# Editing an antibody Fv against a TrfB repressor domain protein

The target was a TrfB transcriptional repressor protein domain-containing protein from Burkholderiaceae.

Target sequence: MADIDALSPALLTEHEFDLAIVGRRFSEGNVALAKIVLCQGTPVIAVANEHGVPRQQLHRVVDSILSAHRAQARIPDNWVRATVVGPPAEVKKFNARMENLLRKLRK

Starting Fv, numbered sequentially along each chain (H: heavy, L: light; target residues carry no prefix): VH: QVQLQQSGADLVRPGASVKLSCTASGFDFTISSIHWVKQRPEQGLEWIGRISIYNGNTKYAPKFQDKATLTADTSSNTAYLQLSSLTSEDTAVYYCGRGALIDSWGQGTTLTVSS VL: DIVMTQSQKLMSTSVGDRVSITCKASQIIDKNVAWYQQKPGQSPKPLIYLASNRHTGVPDRFTGSGSGTDFTLTINNVQSDDLADYFCLQTKSVRRTFGAGTKLELK

Predicted starting complex, target first:
């Protein structure tokens, strides 16, 4: 897996990010910085330097959000992450189908 | 498509003030930062300052501390550079740039200060 | 503030050559340097971030190297389209500082 410090492309969509932080207590500043890293694909060290925050602190926040995402999704090892572009109704249908498939695997 | 669209003053008199704009599209402006850079002919690039949009924090190069003021309006996705007490030394092209990597640049605004 | 020194103001080259443009920081900045290309009448174009990472769309013939205080942008197999000004930028501090630039021209 690519080093977060050399990240390209982004690891999460904004929707996935928003879901991963639901019910968690992150500061607004940490959320904003982590979103730049995970959703815009900017390396941790660049974001940390830009905003004058400890690199290790930001790294831990990013790792926490990624762990939360993985725990919520429970994605099988052989599934892949992809970005889809299309009409909103069709994207919604696609997401629902993937959620249904994942639910079936949990049985 | 990340885009920074600049506008601004063409010709102004010494002693006046001007406010240059930089309108963002194609990314989340509300969590980003905007950098401003000055370029005079044959003198290279000078960093003016940066505004962090989500908390409004600014940082300036010492040379511009009393010259420049950075602001932003999240409702219009627009960052502003205000320059005061203009002199001929302020004649330059001014650029805005996005984020910690400064990985997208506006087209530049030419400012001419002349009597 | 951190001073970035580009000791060569002008470099002459021929198509097909290898050129190396150098930049020296007044203090240790680890790998926190970026490189930009600028042609007359145009905005600067990002080439390299964090010393050695190419931005998307930048040809492989552009490479960045260095750490600490000494940094190099190398252009292999120079093309006529590569004739431009090249600037380094330190990204260690929120207060960014540019090098004075190096102009690359044909012999």
């Amino acid at each position: 897996m690519a080093d977060i410090d050399a990240l390209s492309p982004a690891l999460l969509t904004e929707h996935e990010f928003d879901l991963a932080i639901v019910g968690r207590r992150f500061s607004e500043g940490n959320v904003a910085l982590a979103k730049i890293v995970l959703c815009q694909g900017t390396p941790v060290i660049a974001v940390a330097n830009e905003h004058g925050v400890p690199r290790q602190q930001l790294h831990r926040v990013v790792d926490s959000i990624l762990s939360a995402h993985r725990a919520q999704a429970r994605i099988p090892d052989n599934w892949v992450r992809a970005t889809v572009v299309g009409p909103p109704a069709e994207v919604k249908k696609f997401n629902a189908r993937m959620e249904n498939l994942l639910r079936k695997l949990r049985k | 498509q990340v885009q920074l669209q600049q506008s601004g003053a063409d010709l102004v008199r010494p002693g006046a003030s001007v406010k240059l704009s930089c309108t963002a599209s194609g990314f989340d402006f509300t969590i980003s930062s905007i950098h401003w850079v000055k370029q005079r002919p044959e003198q290279g690039l000078e960093w003016i300052g940066r505004i962090s949009i989500y908390n409004g924090n600014t940082k300036y190069a010492p040379k511009f501390q009393d010259k420049a003021t950075l602001t932003a309006d999240t409702s219009s996705n627009t960052a502003y550079l205000q320059l005061s007490s203009l002199t001929s030394e302020d004649t330059a092209v001014y650029y805005c740039g996005r984020g910690a990597l400064i990985d997208s640049w506006g087209q530049g605004t030419t400012l001419t200060v002349s009597s | 503030d951190i001073v970035m020194t580009q000791s060569q103001k002008l470099m002459s080259t021929s198509v097909g050559d290898r050129v190396s443009i150098t930049c020296k920081a007044s203090q240790i900045i680890d790998k926190n340097v970026a490189w930009y290309q600028q042609k007359p009448g145009q905005s600067p174009k990002p080439l390299i971030y964090l010393a050695s990472n190419r931005h998307t769309g930048v040809p492989d013939r552009f490479t960045g190297s260095g750490s600490g205080t000494d940094f190099t942008l190398t252009i292999n197999n120079v093309q006529s389209d590569d004739l431009a000004d090249y600037f380094c930028l330190q990204t260690k501090s929120v207060r960014r500082t540019f090098g004075a630039g190096t102009k690359l021209e044909l012999k």

All structures and binding effects here were predicted by computation, not measured.

## Step 1: H:Ala100 and H:Leu101

Changing H:alanine 100 to histidine and H:leucine 101 to asparagine in CDR-H3 was predicted to make binding far weaker than the starting design's. The alanine had rested against Ala46 and Glu50, the leucine against Thr42. The variant could not be placed reliably, perhaps because of added bulk or lost hydrophobic contact.

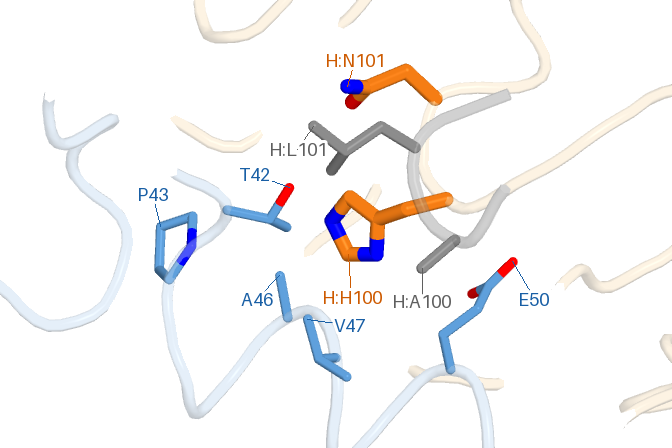
H:Ala100 to histidine and H:Leu101 to asparagine near Thr42, Ala46 and Glu50, with old side chains gray, new ones orange and target residues blue. Throughout, dashed lines are the polar contacts of just the one model drawn; the text goes by what most predictions agree on, which may be fewer bonds.

## Step 2: L:Asn32 and L:Val94

With L:asparagine 32 to aspartate (CDR-L1) and L:valine 94 to glutamine (CDR-L3), the starting design was outperformed as a predicted binder. Aspartate kept the hydrogen bond to Asn49. Valine had touched only Glu50, while the longer glutamine also reached His51 and Gly52. Among other shifts, H:Ser52 gained a hydrogen bond to His51. Broader coverage may have helped, though neither edit was tested alone. This became the current lead.

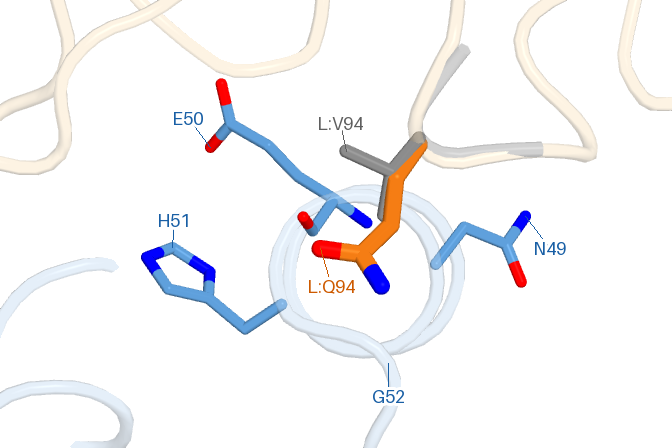
L:Val94 to glutamine beside Glu50, His51 and Gly52.

## Step 3: H:Asp28

H:aspartate 28 to asparagine, in CDR-H1, favored binding in the model. The aspartate had sat against the similarly charged Glu14. Asparagine hydrogen-bonded to it instead and kept the backbone bond to Gln40, so a similarly sized neutral amide apparently turned repulsion into attraction. The edit joined the current lead.

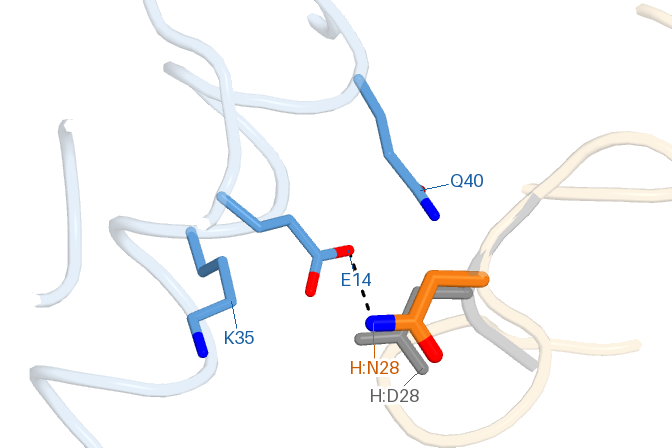
H:Asp28 to asparagine near Glu14 and Gln40.

## Step 4: H:Ile31, H:Ala100 and L:Gln94

H:isoleucine 31 to tryptophan, H:alanine 100 to asparagine and L:glutamine 94 to threonine versus the current lead: a large predicted advantage to the lead. No dependable binding mode emerged. H:Ile31, in CDR-H1, had nestled against Lys35, Ile36 and Gln40, where tryptophan may have been too big, but both other edits also altered residues touching Glu50.

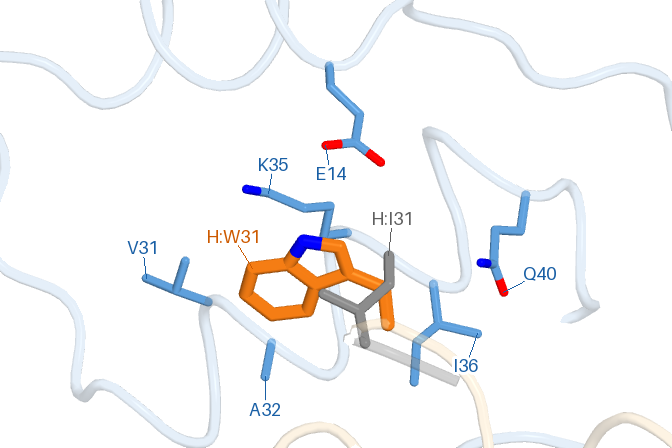
H:Ile31 to tryptophan, overlaid on the earlier pose near Lys35, Ile36 and Gln40.

## Step 5: H:Ile31, H:Arg50 and H:Ala100

Honestly, the mutant with H:isoleucine 31 to valine, H:arginine 50 to valine and H:alanine 100 to serine looked like a big setback for predicted binding. Its placement was uncertain. H:Arg50, in CDR-H2, had hydrogen-bonded to the Glu50 backbone, which a valine side chain cannot do, though the other edits may have contributed.

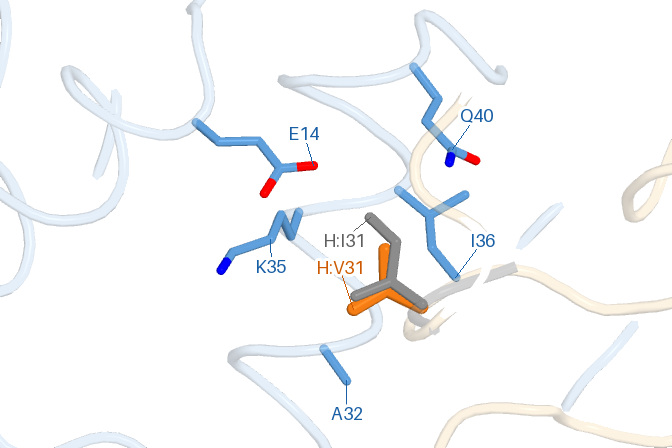
H:Ile31 to valine, overlaid on the earlier pose near Lys35, Ile36 and Gln40.

## Step 6: H:Ile31 and L:Asp32

The variant with H:isoleucine 31 to valine and L:aspartate 32 to asparagine was expected to bind far less avidly than the current lead. It found no convincing orientation. Asparagine had bonded to Asn49 in the starting design and valine is only one carbon shorter than isoleucine, so the contacts did not explain so large a drop.

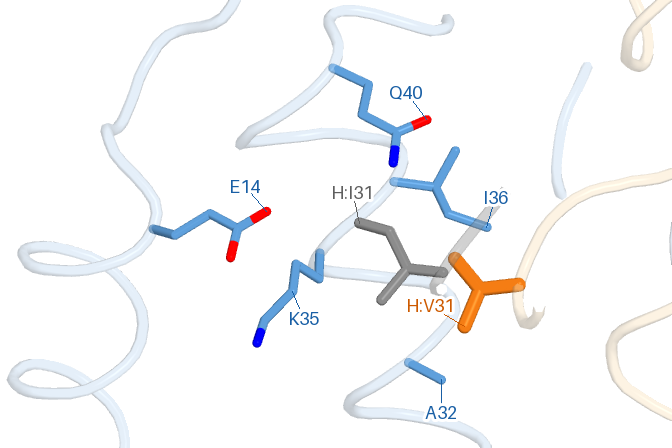
H:Ile31 to valine near Lys35, Ile36 and Gln40.

## Step 7: H:Ile31 and L:Tyr49

Pairing H:isoleucine 31 to valine with L:tyrosine 49 to arginine left the current lead the better predicted binder. The framework tyrosine had touched Ala6, Leu7 and Pro43 and bonded to the Leu7 backbone. Arginine bonded to the Gln40 and Gly41 backbones instead, and the Fv shifted. Valine moved to Ala32 and the edge of the interface near His51, and H:Asn28 lost its bonds to Glu14 and Gln40. A new salt bridge from H:Arg50 to Glu50 apparently did not compensate.

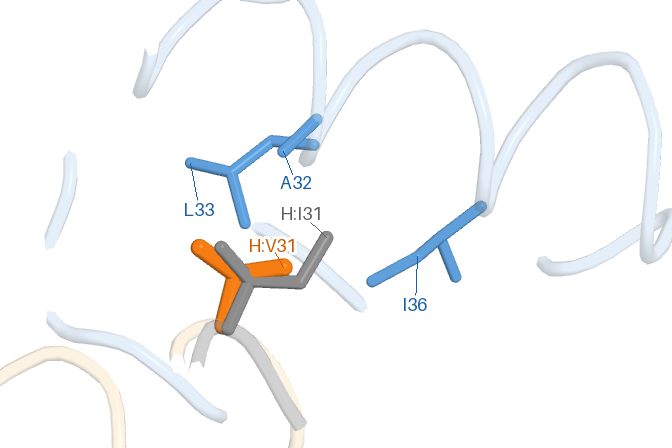
H:Ile31 to valine near Ala32 and Ile36, with the old binder overlaid on the new pose.

## Step 8: H:Asn28

H:asparagine 28 to phenylalanine disfavored binding in the prediction. The ring still touched Glu14 and the backbone bond to Gln40 survived, but the hydrogen bond to Glu14 vanished. That suggested a polar partner suited this carboxylate better than bulk did.

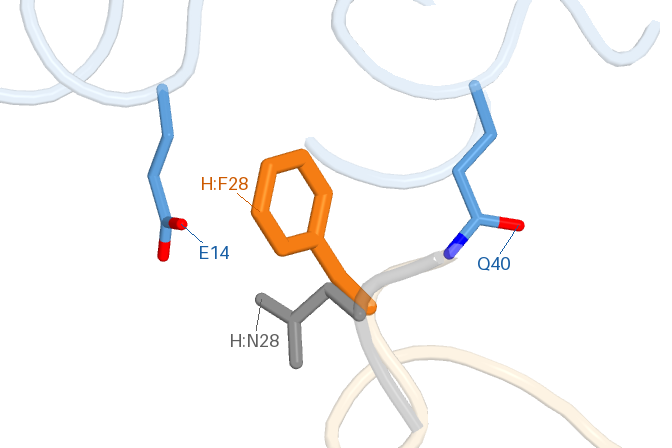
H:Asn28 to phenylalanine near Glu14 and Gln40.

## Step 9: L:Asp32, L:Tyr49 and L:Ser93

L:aspartate 32 to glutamate, L:tyrosine 49 to aspartate and L:serine 93 to glutamate against the current lead: the lead won the binding prediction by a wide margin. The variant's position was unresolved. The edits removed the ring beside Leu7 and Pro43, lengthened the partner of Asn49, and put an acid where CDR-L3 had grazed Asn49. Extra negative charge so close to Glu50 may have hurt.

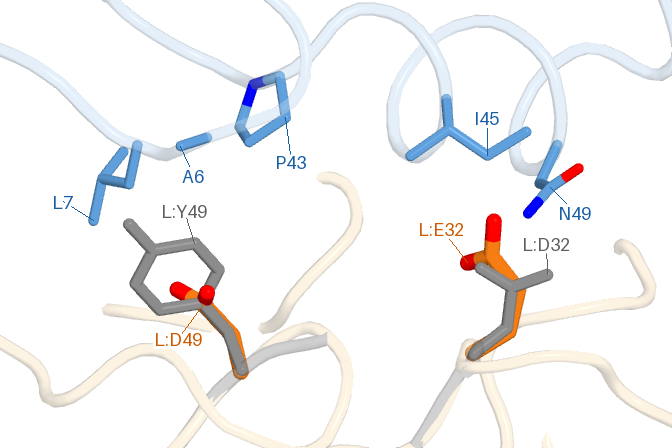
L:Tyr49 to aspartate and L:Asp32 to glutamate, overlaid on the earlier pose near Leu7, Pro43 and Asn49.

## Step 10: H:Tyr54, H:Leu101 and L:Asp32

The mutant combining H:tyrosine 54 to phenylalanine, H:leucine 101 to alanine and L:aspartate 32 to serine looked much worse in the model, with no trustworthy complex. The CDR-H2 tyrosine had lain against Gly29 and Ala32, and phenylalanine kept its ring. Likelier causes were the shorter side chains facing Pro43 and Ala46 (H:101) and Asn49 (L:32).

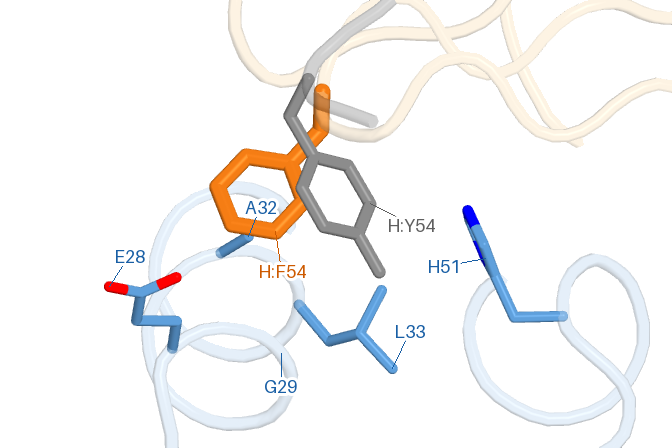
H:Tyr54 to phenylalanine, overlaid on the earlier pose near Gly29 and Ala32.

## Step 11: L:His55

The L:histidine 55 to phenylalanine variant was predicted to bind about as well as the current lead. This CDR-L2 position went from brushing Leu7 to resting against it, a reasonable hydrophobic match that was perhaps too peripheral to matter. The edit was not kept.

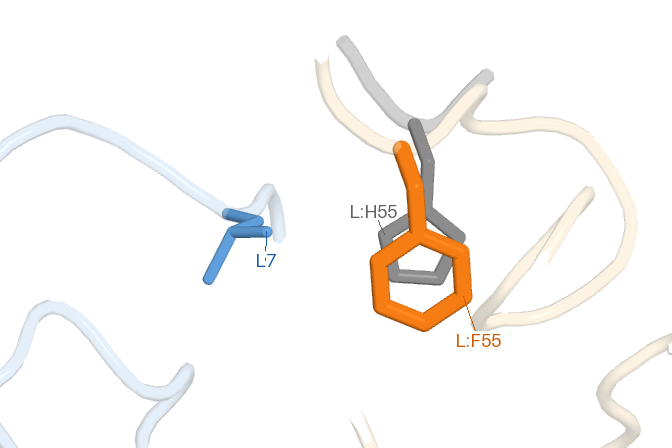
L:His55 to phenylalanine beside Leu7.

## Step 12: H:Ser52 and L:Gln94

After H:serine 52 to leucine and L:glutamine 94 to valine, the current lead remained the stronger predicted binder. Leucine, in CDR-H2, traded a hydrogen bond to His51 for nonpolar contact. Valine only skimmed the stretch from Asn49 to Gly52, consistent with glutamine's reach being useful. Contacts with Glu14, Pro43 and Glu50 also thinned elsewhere.

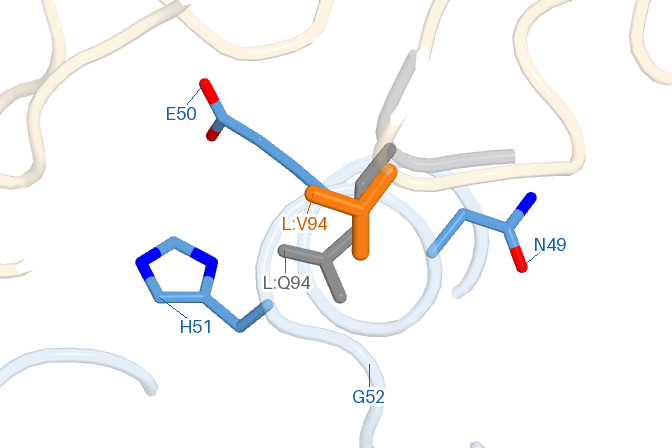
L:Gln94 to valine beside Asn49, Glu50, His51 and Gly52.

## Step 13: H:Ile31 and L:Arg96

Together, H:isoleucine 31 to glutamine and L:arginine 96 to asparagine strongly disfavored modelled binding. Glutamine bonded to Glu14 and still touched Lys35 but left Ile36 and Gln40, while H:Ser32 lost its bond to Gln40. In CDR-L3, arginine had touched Glu50, whereas asparagine made no lasting contact. Lost hydrophobic contact and lost positive charge were both plausible causes.

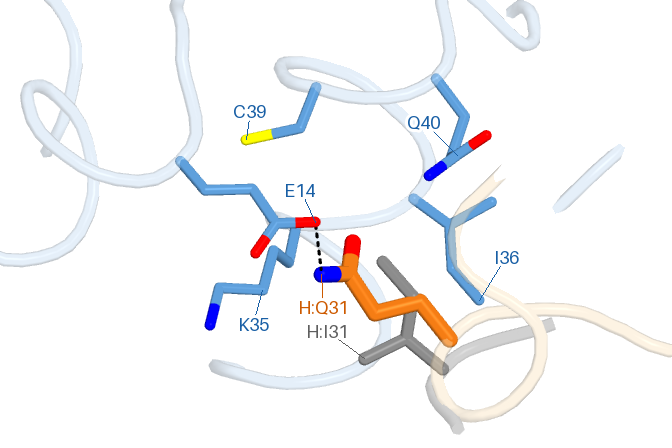
H:Ile31 to glutamine near Glu14, Lys35, Ile36 and Gln40.

## Step 14: H:Arg50, H:Ser52 and H:Tyr54

H:arginine 50 to lysine, H:serine 52 to valine and H:tyrosine 54 to leucine versus the current lead: predicted advantage to the variant. Lysine preserved the charge and the Glu50 backbone bond. Valine leaned on His51 rather than bonding to it, and leucine met Glu28 instead of Gly29 and Ala32. Although L:Gln94 left His51, H:Ile31 regained Ala32, H:Leu101 regained Thr42 and the H:Ala100 backbone bonded to Glu50. The reshaped CDR-H2 may have let neighboring loops sit closer. All three edits entered the current lead.

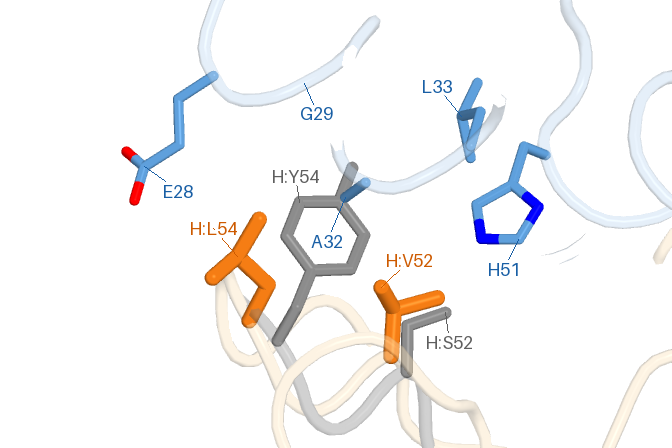
H:Tyr54 to leucine and H:Ser52 to valine near Glu28, Ala32 and His51.

## Step 15: H:Leu54, H:Ala100 and H:Leu101

Frankly, the mutant with H:leucine 54 to alanine, H:alanine 100 to leucine and H:leucine 101 to glutamine looked like a major predicted loss. It never settled into a reliable arrangement. The edits shortened the side chain touching Glu28, added bulk against Ala46 and Glu50, and put a polar group against Thr42, Pro43 and Ala46. Any of these could have been responsible.

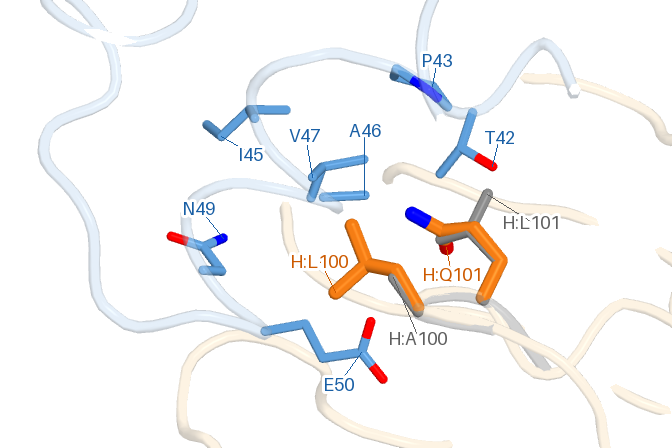
H:Ala100 to leucine and H:Leu101 to glutamine, overlaid on the earlier pose near Pro43, Ala46 and Glu50.

## Step 16: H:Ser32 and L:Asp32

The variant with H:serine 32 to leucine (CDR-H1) and L:aspartate 32 to threonine was expected to bind much less tightly than the current lead. Hydrogen bonds to Gln40 and Asn49 gave way to contacts with Ile36 and Ile45, respectively. The backbones of H:Asn28 and L:Thr91 also lost their bonds to Gln40 and Asn49. These losses apparently outweighed new salt bridges to Glu50.

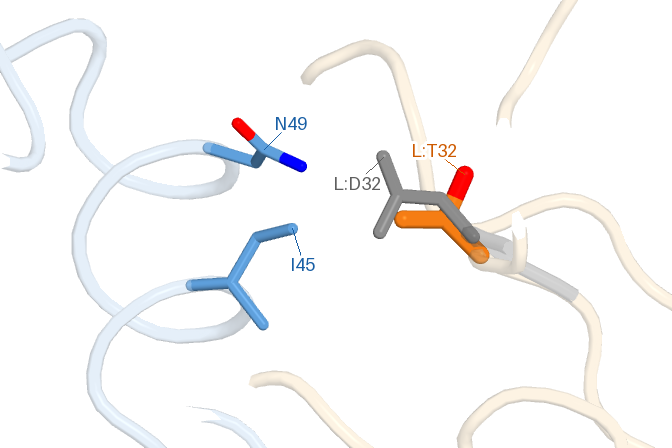
L:Asp32 to threonine near Ile45 and Asn49.

## Step 17: H:Leu101

With H:leucine 101 to tryptophan, the current lead stayed by far the better predicted binder. Leucine had fitted against Thr42, Pro43 and Ala46, whereas the variant had no well-defined placement. Tryptophan is also hydrophobic, so size or shape was the likely problem.

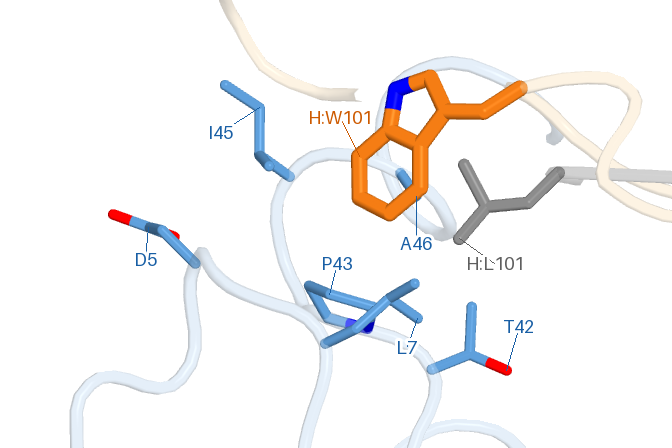
H:Leu101 to tryptophan near Thr42, Pro43 and Ala46.

## Step 18: H:His35

H:histidine 35 to arginine, in CDR-H1, sharply disfavored predicted binding. A salt bridge replaced the hydrogen bond to Glu50, but L:Asp32 and L:Thr91 both lost their bonds to Asn49. The longer side chain probably disturbed the neighboring fit.

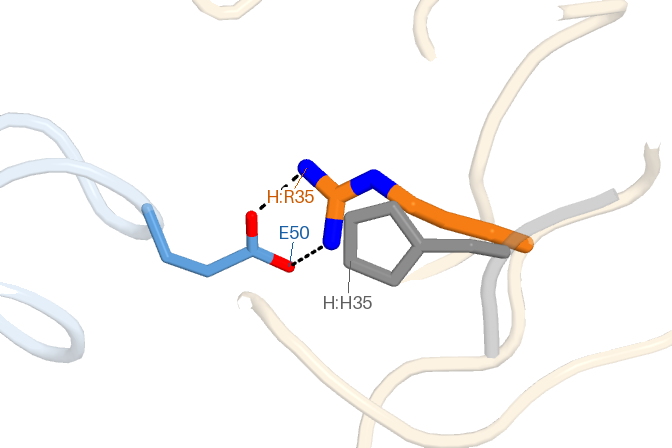
H:His35 to arginine beside Glu50.

## The final design

The best design came from step 14 and carried the edits of steps 2, 3 and 14. It had a confidently modelled interface and was predicted to bind far better than the start.

Final sequence: VH: QVQLQQSGADLVRPGASVKLSCTASGFNFTISSIHWVKQRPEQGLEWIGKIVILNGNTKYAPKFQDKATLTADTSSNTAYLQLSSLTSEDTAVYYCGRGALIDSWGQGTTLTVSS VL: DIVMTQSQKLMSTSVGDRVSITCKASQIIDKDVAWYQQKPGQSPKPLIYLASNRHTGVPDRFTGSGSGTDFTLTINNVQSDDLADYFCLQTKSQRRTFGAGTKLELK

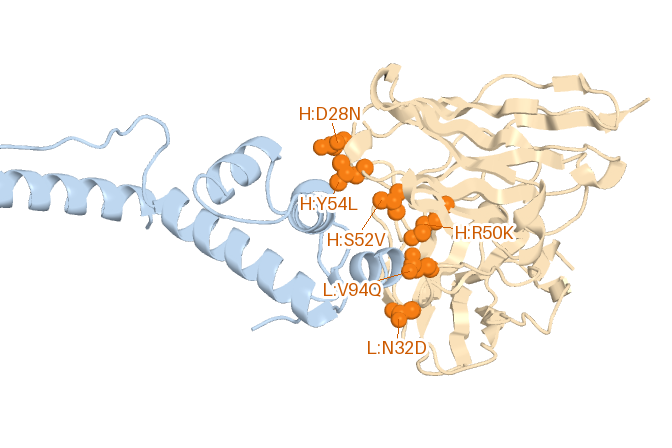
The final complex, with the target pale blue, the binder pale orange and side chains differing from the start as orange spheres.

## What this target wants

The predictions favored surrounding Glu50 with hydrogen bonds from H:Ser33, H:His35, H:Lys50 and the H:Ala100 backbone, with L:Gln94 alongside. They also favored polar partners nearby: L:Asp32 and the L:Thr91 backbone for Asn49, H:Ser32 for Gln40, and neutral H:Asn28 for Glu14.

Medium-sized aliphatic side chains suited the other main patches: H:Ile31 at Ala32, Lys35 and Ile36, H:Leu101 at Thr42, Pro43 and Ala46, and L:Leu50 at Pro43 and Ile45. L:Tyr49 bridged Leu7 and Pro43, while H:Val52 and H:Leu54 covered His51 and Glu28. Every variant replacing H:Ile31 or the small H:Ala100 fared worse, though always alongside other edits.

Single edits argued against an acid or phenylalanine at H:28, tryptophan at H:101 and arginine at H:35. Extra salt bridges to Glu50 never improved predicted binding when hydrogen bonds to Asn49 or Gln40 were lost with them.